User: The target is a DUF7662 domain-containing protein from Alphaproteobacteria, possibly just one domain of it.

Target sequence: MAKYDPLADYLARSDKVRVSLTFDQIGELVGGLPPTAYEKNEWWANEDVRTTRHAQCKSWQRAGYKVSVDRCARIATFARTA

Starting nanobody sequence: EVQLVESGGGVVQPGGSLRLSCAASGFTSSSDDMYWYRQAAGIERELIAYILGGRKGNYVDSVKGRFTISRDNSENTMYLQMNSLRAEDTGLYYCARLRVSRSEDDRERMGPIHWGQGTLVTVSS

Folding the sequences together gives this model.
């Protein structure tokens, strides 16, 4: 099981248009977030899944979602794209 | 009120088996996402297994093939069958409920994480 598989599994099971999790909740699912997730919006970028090496980006996009973040509130909102 | 109570921990020799129980009250666990974590001394709590709704269990590589997660919906109880136990499996084992669905405006927010108090597993010769 890859590090971010629990997040992808959680999102794929949801049938909701928008799913919000706090950074701490995501951390509980995946065994912690790196400091860059708290410090930089770029960690949350919806990169092209075909070319990115960032496993976190692959996880939510493979589940059919794109993320937007509020780093001040430490909330990630996943919006269904398909 | 949501409550989770773990039981079944104990002292066992390497190679032994234990079955942990997670008794749930205040919700119907068969439709929710349920998780097992463990925490060894000096280490952050780690997810080791989970079951989402009615799907089959998912496992981290270190326990896959040795641990089996299951449910008994008639008793609202989740189990973790642990076989071929190793010293590195020693720790405090928690069950958790992480998914709380809010069916408002096609939105979902994960609510507070509900933890049990933990059950201690010690694997020593």
């Amino acid at each position: 099981m890859a590090k971010y598989d629990p997040l992808a599994d959680y999102l794929a099971r949801s049938d909701k248009v928008r799913v919000s999790l706090t950074f701490d909740q995501i951390g509980e699912l995946v065994g912690g977030l790196p400091p860059t997730a708290y410090e930089k919006n770029e960690w949350w970028a919806n990169e092209d899944v075909r070319t990115t090496r960032h496993a976190q980006c692959k996880s939510w996009q493979r589940a059919g979602y794109k993320v937007s973040v509020d780093r001040c509130a430490r909330i990630a909102t996943f919006a269904r794209t398909a | 009120e949501v409550q989770l109570v773990e039981s079944g921990g104990g002292v066992v020799q390497p190679g032994g088996s234990l079955r942990l129980s997670c008794a749930a009250s205040g919700f119907t666990s068969s439709s929710d996402d349920m998780y097992w974590y463990r925490q060894a001394a000096g280490i952050e709590r780690e997810l080791i297994a989970y079951i989402l709704g009615g799907r089959k269990g998912n496992y981290v590589d270190s326990v896959k093939g040795r641990f089996t997660i299951s449910r008994d919906n008639s008793e609202n109880t989740m189990y973790l069958q642990m076989n071929s136990l190793r010293a590195e499996d020693t720790g405090l084992y928690y069950c958790a409920r992480l998914r709380v669905s809010r069916s408002e405006d096609d939105r979902e927010r994960m609510g507070p994480i509900h933890w049990g108090q933990g059950t201690l597993v010690t694997v020593s010769s």

What is the site like?

Reply: With each chain numbered sequentially, the target offers a helical surface carrying acidic Asp5, Asp9 and Glu28, basic Arg13, and hydrophobic Pro6, Tyr10 and Leu29. Beside it runs a strand that includes Arg18 through Leu21. All structures and binding changes here are computed by a model, not measured.

User: The starting nanobody is the running best. True or false: relative to it, the replacement D106V would favor binding.

Reply: False; it is predicted to disfavor binding strongly. Asp106, in the binder's CDR3, rests against target Val17 and forms backbone hydrogen bonds with Val17 and Arg18. With valine, the binder cannot be placed reliably. A branched hydrophobic side chain may disturb the loop shape that this pairing needs.

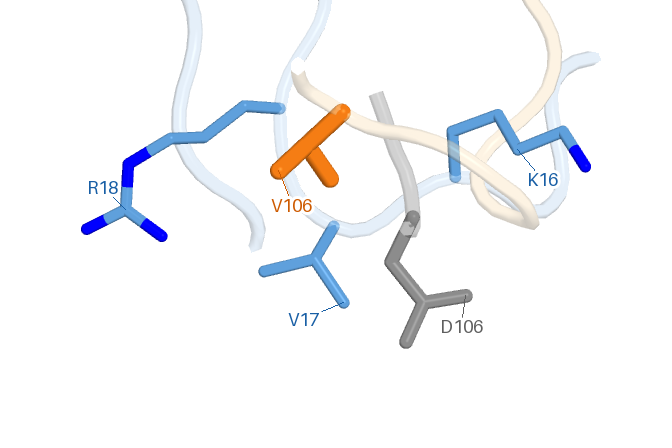
D106V near target Lys16, Val17 and Arg18, with the old side chain gray, the new one orange and target residues blue. Dashes in these pictures mark polar contacts in a single prediction; only those that persist from model to model count as bonds in the text.

User: Is Y50I tolerated without loss of affinity?

Reply: No, much of the predicted affinity is lost. Tyr50 in the binder's CDR2 lies against target Met1, Pro6 and Asp9, and hydrogen bonds to Asp9. The mutant's position on the target is uncertain, plausibly because isoleucine supplies neither the broad ring nor the hydroxyl.

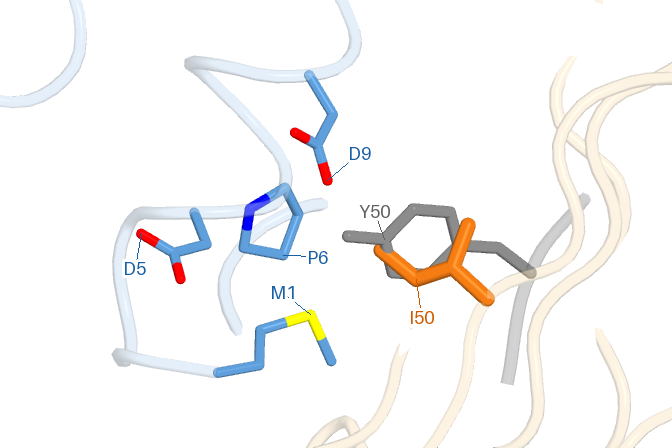
Y50I with target Met1, Asp5, Pro6 and Asp9.

User: True or false: with D106F, the binder no longer binds as well as the running best.

Reply: True, it is expected to bind far less well. No dependable arrangement emerges to preserve the pairing with target Val17 and Arg18. Since both valine and phenylalanine fare badly, the loop may need something small and polar here, although the backbone contacts alone do not explain that preference.

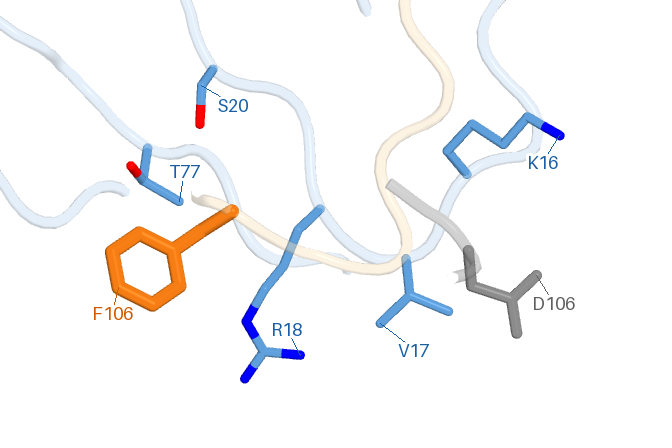
D106F with target Lys16, Val17, Arg18, Ser20 and Thr77.

User: Does M110Q bring about stronger binding than that of the running best?

Reply: No, modelled binding weakens sharply. Met110 in the binder's CDR3 nestles against target Tyr10, Leu21 and Gln25, while its backbone hydrogen bonds to Ser20 and Gln25. The mutant has no convincing fit. Glutamine is similar in length, but its polar amide probably suits this largely hydrophobic spot poorly.

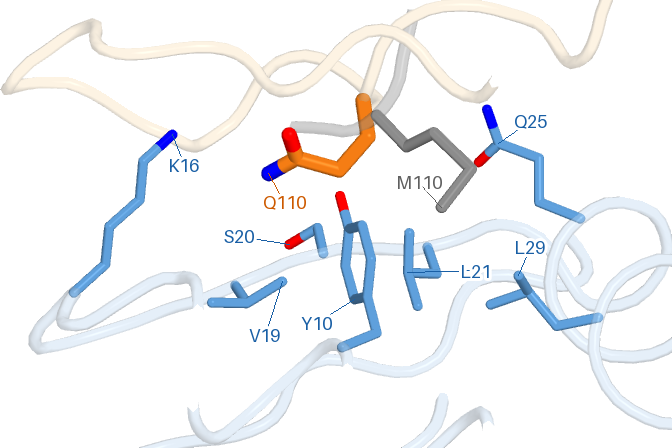
M110Q with target Tyr10, Lys16, Val19, Ser20, Leu21, Gln25 and Leu29.

User: Does the Y59V mutant bind the target more tightly than the running best?

Reply: No; computed binding is far weaker. The binder's Tyr59, in CDR2, only grazes target Met1, yet valine leaves the complex poorly defined. Target contacts do not explain this; the ring may support CDR2 itself.

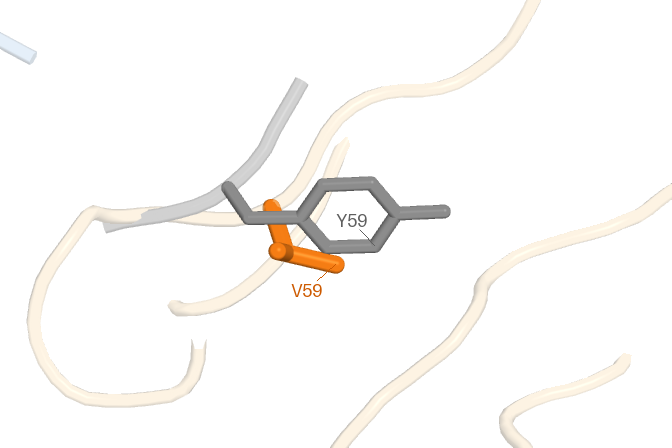
Y59V, with no target residue near enough to be drawn.

User: True or false: relative to the running best, N58R would favor binding.

Reply: True, and the predicted gain is large. Asn58 in the binder's CDR2 hardly reaches target Asp9. Arginine forms salt bridges with target Asp5 and Asp9 and also leans against Met1. Its length and positive charge appear well matched to this acidic helix face. The N58R mutant becomes the running best.

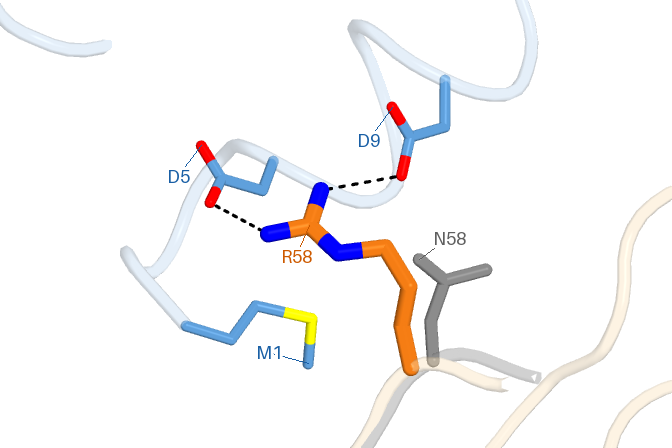
N58R with target Met1, Asp5 and Asp9.

User: With Arg58 now in the binder, is M110Q tolerated without loss of affinity?

Reply: No, predicted affinity again falls steeply. Methionine's contacts with target Tyr10, Leu21 and Gln25 give way to an unreliable placement. The new salt bridges apparently cannot make up for losing hydrophobic packing elsewhere.

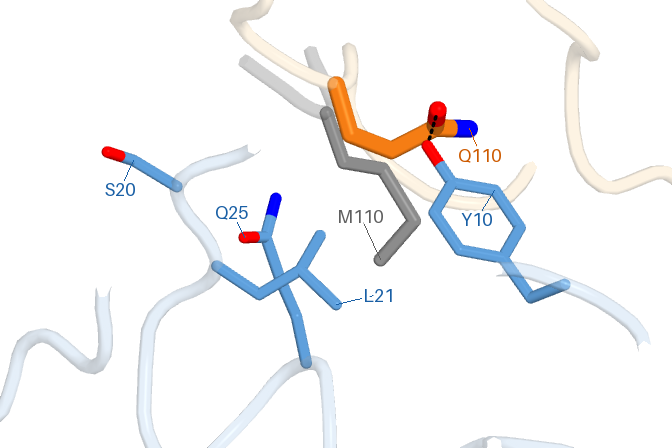
M110Q with target Tyr10, Ser20, Leu21 and Gln25.

User: True or false: with L98T, the binder no longer binds as well as the running best.

Reply: False; it is predicted to bind better. Leu98 in the binder's CDR3 touches target Leu29, whereas threonine makes no consistent target contact. Elsewhere, binder Leu47 now meets target Leu29, binder Leu52 meets target Tyr10, and binder Arg55 hydrogen bonds to the backbone of target Ala12.

In exchange, the binder loses the Ser31 backbone hydrogen bond to target Arg13, the Arg58 salt bridge to target Asp5, and the Val60 contact with target Met1. The smaller side chain may let the surfaces settle together more favorably. L98T joins N58R in the running best.

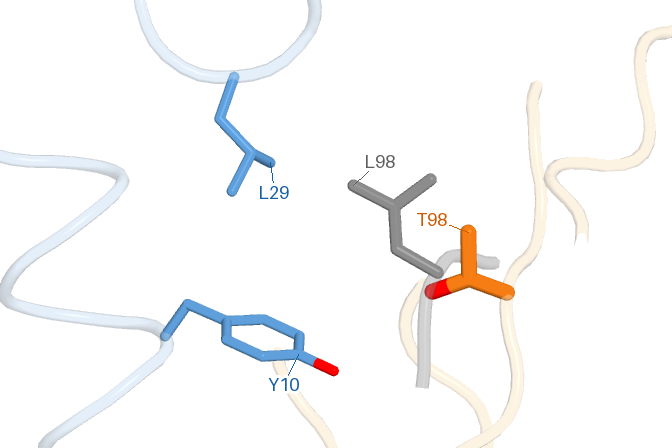
L98T with target Tyr10 and Leu29.

User: Does Y50H bring about stronger binding than that of the running best?

Reply: No, computed binding weakens greatly. The binder's Tyr50 still covers target Met1, Pro6 and Asp9, and with histidine no trustworthy complex emerges. Histidine is aromatic and can hydrogen bond, but it is probably too short to reproduce both the packing and the bond to Asp9.

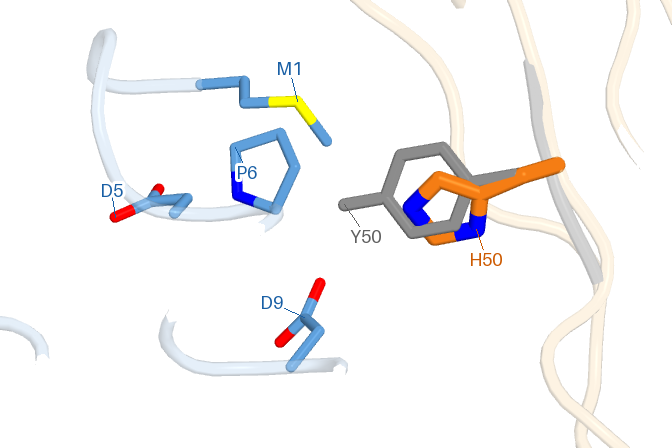
Y50H with target Met1, Asp5, Pro6 and Asp9.

User: Does the L52F mutant bind more tightly than the running best?

Reply: No; predicted binding is much weaker. Leu52 in the binder's CDR2 fits against target Asp9, Tyr10 and Arg13, while the mutant's placement is doubtful. Phenylalanine keeps the hydrophobic character, so its larger, rigid ring is the likely problem.

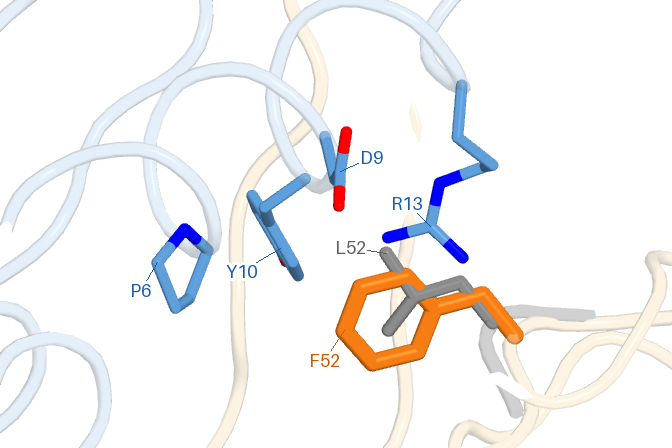
L52F with target Pro6, Asp9, Tyr10 and Arg13.

User: True or false: relative to the running best, R107W would favor binding.

Reply: False; it is expected to disfavor binding heavily. Arg107 in the binder's CDR3 lies against target Arg18 despite their shared positive charge. Tryptophan removes that repulsion but finds no lasting target contact, and the binder shifts position. Arginine's packing may outweigh its charge penalty, or the bulky ring may not fit the original arrangement.

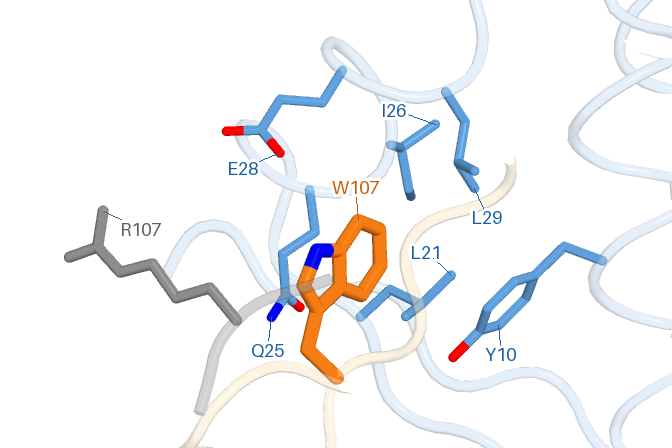
R107W in superimposed binders, with target Tyr10, Leu21, Gln25, Ile26, Glu28 and Leu29.

User: Is Y50W tolerated without loss of affinity?

Reply: No, modelled affinity drops far below that of the running best. Tyrosine's fit against target Met1, Pro6 and Asp9 is replaced by an ill-defined complex. With isoleucine, histidine and tryptophan all faring badly, the position seems to need tyrosine's particular ring size and hydroxyl placement.

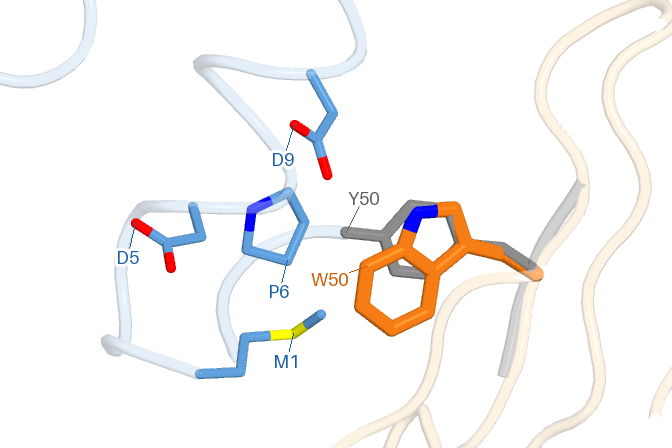
Y50W with target Met1, Asp5, Pro6 and Asp9.

User: True or false: with R55G, the binder no longer binds as well as the running best.

Reply: True, it is predicted to bind far less well. Arg55 in the binder's CDR2 hydrogen bonds to the backbone of target Ala12 and lies along Arg13. Glycine has no side chain for either role and may also loosen the loop. Where this mutant sits is unclear.

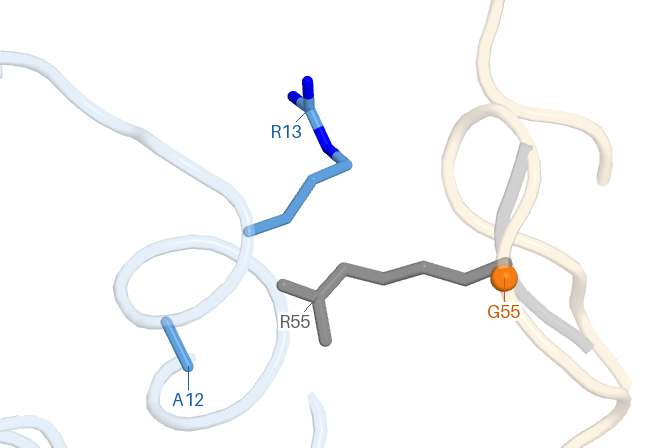
R55G with target Ala12 and Arg13.

User: Does D33Q bring about stronger binding than that of the running best?

Reply: No, expected binding weakens by a wide margin. Asp33 in the binder's CDR1 forms a salt bridge with target Arg13, and the mutant lacks a reliable binding arrangement. Glutamine is polar but neutral and longer, which suggests that charge, and perhaps short reach, matters here.

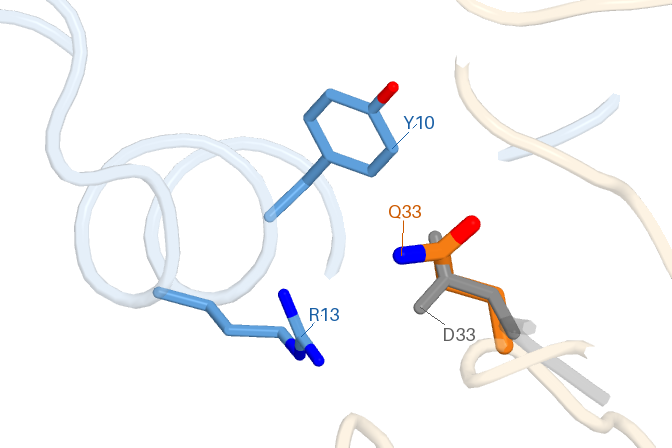
D33Q with target Tyr10 and Arg13.

User: Does the R55L mutant bind more tightly than the running best?

Reply: No; computed binding is far weaker, and the binder's placement is again uncertain. Leucine could offer some surface to target Arg13, but like glycine it has no side-chain donor for the backbone of target Ala12. Together, the two replacements suggest that arginine's long reach and hydrogen bond matter.

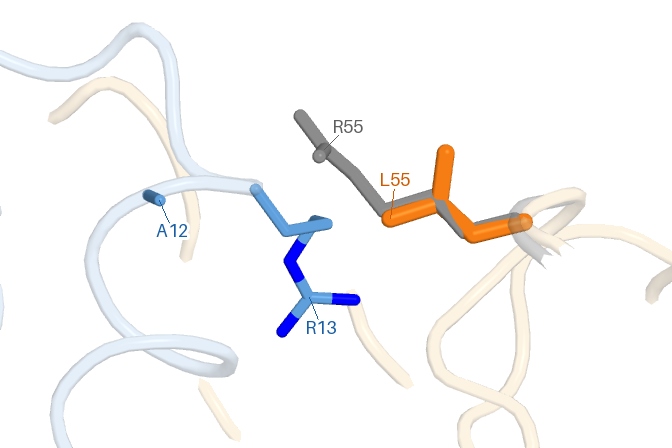
R55L with target Ala12 and Arg13.

User: True or false: relative to the running best, I113F would favor binding.

Reply: True, predicted binding improves. Ile113 in the binder's CDR3 contacts target Glu28, and phenylalanine keeps that contact while also reaching Gln25. Its flat ring probably covers more of the carbon portions of these polar side chains. I113F is carried into the running best.

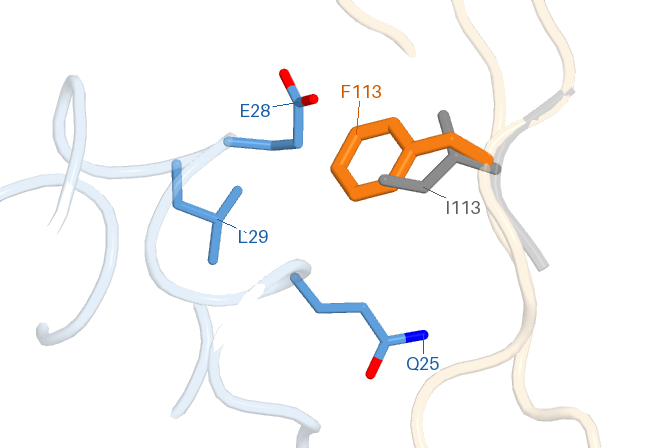
I113F with target Gln25, Glu28 and Leu29.

User: Which design is best overall?

Reply: The nanobody carrying N58R, L98T and I113F. It is predicted to bind far better than the start, and its interface is modelled with confidence.

Final sequence: EVQLVESGGGVVQPGGSLRLSCAASGFTSSSDDMYWYRQAAGIERELIAYILGGRKGRYVDSVKGRFTISRDNSENTMYLQMNSLRAEDTGLYYCARTRVSRSEDDRERMGPFHWGQGTLVTVSS

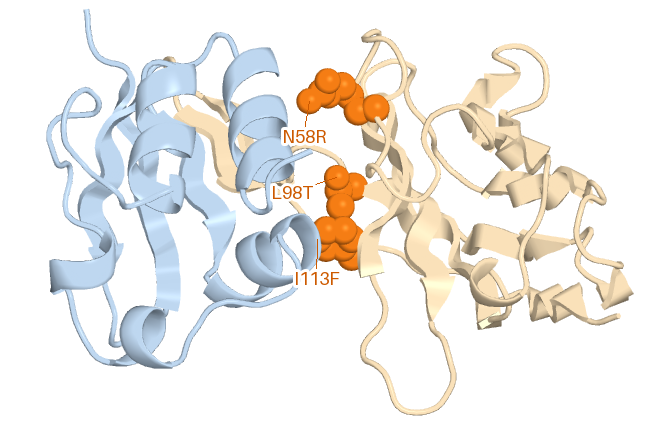
The whole final complex, with the target pale blue, the binder pale orange and the side chains that differ from the start as orange spheres.

User: What does this target want from a binder?

Reply: Along the helix bearing target Asp9 and Arg13, the predictions favor complementary charges: binder Arg58 for the first and binder Asp33 for the second. Around these, they favor tyrosine at binder position 50 for packing and a hydrogen bond, leucine at 52 for a close fit, and arginine at 55 to reach the target backbone.

Along the target's strand, the modelled interface rests on backbone pairing by binder Asp106, Glu108 and Met110, with the methionine also supplying hydrophobic contact. Near target Gln25, Glu28 and Leu29, the predictions favor phenylalanine over isoleucine at binder position 113 and threonine over leucine at 98, so the preferred size depends on the spot.

In the binder, they disfavor hydrophobic replacements at 106, glutamine at 33 or 110, bulky rings at 52 or 107, glycine or leucine at 55, and every alternative tried at 50. They also favor keeping binder Tyr59, even though it makes little contact with the target.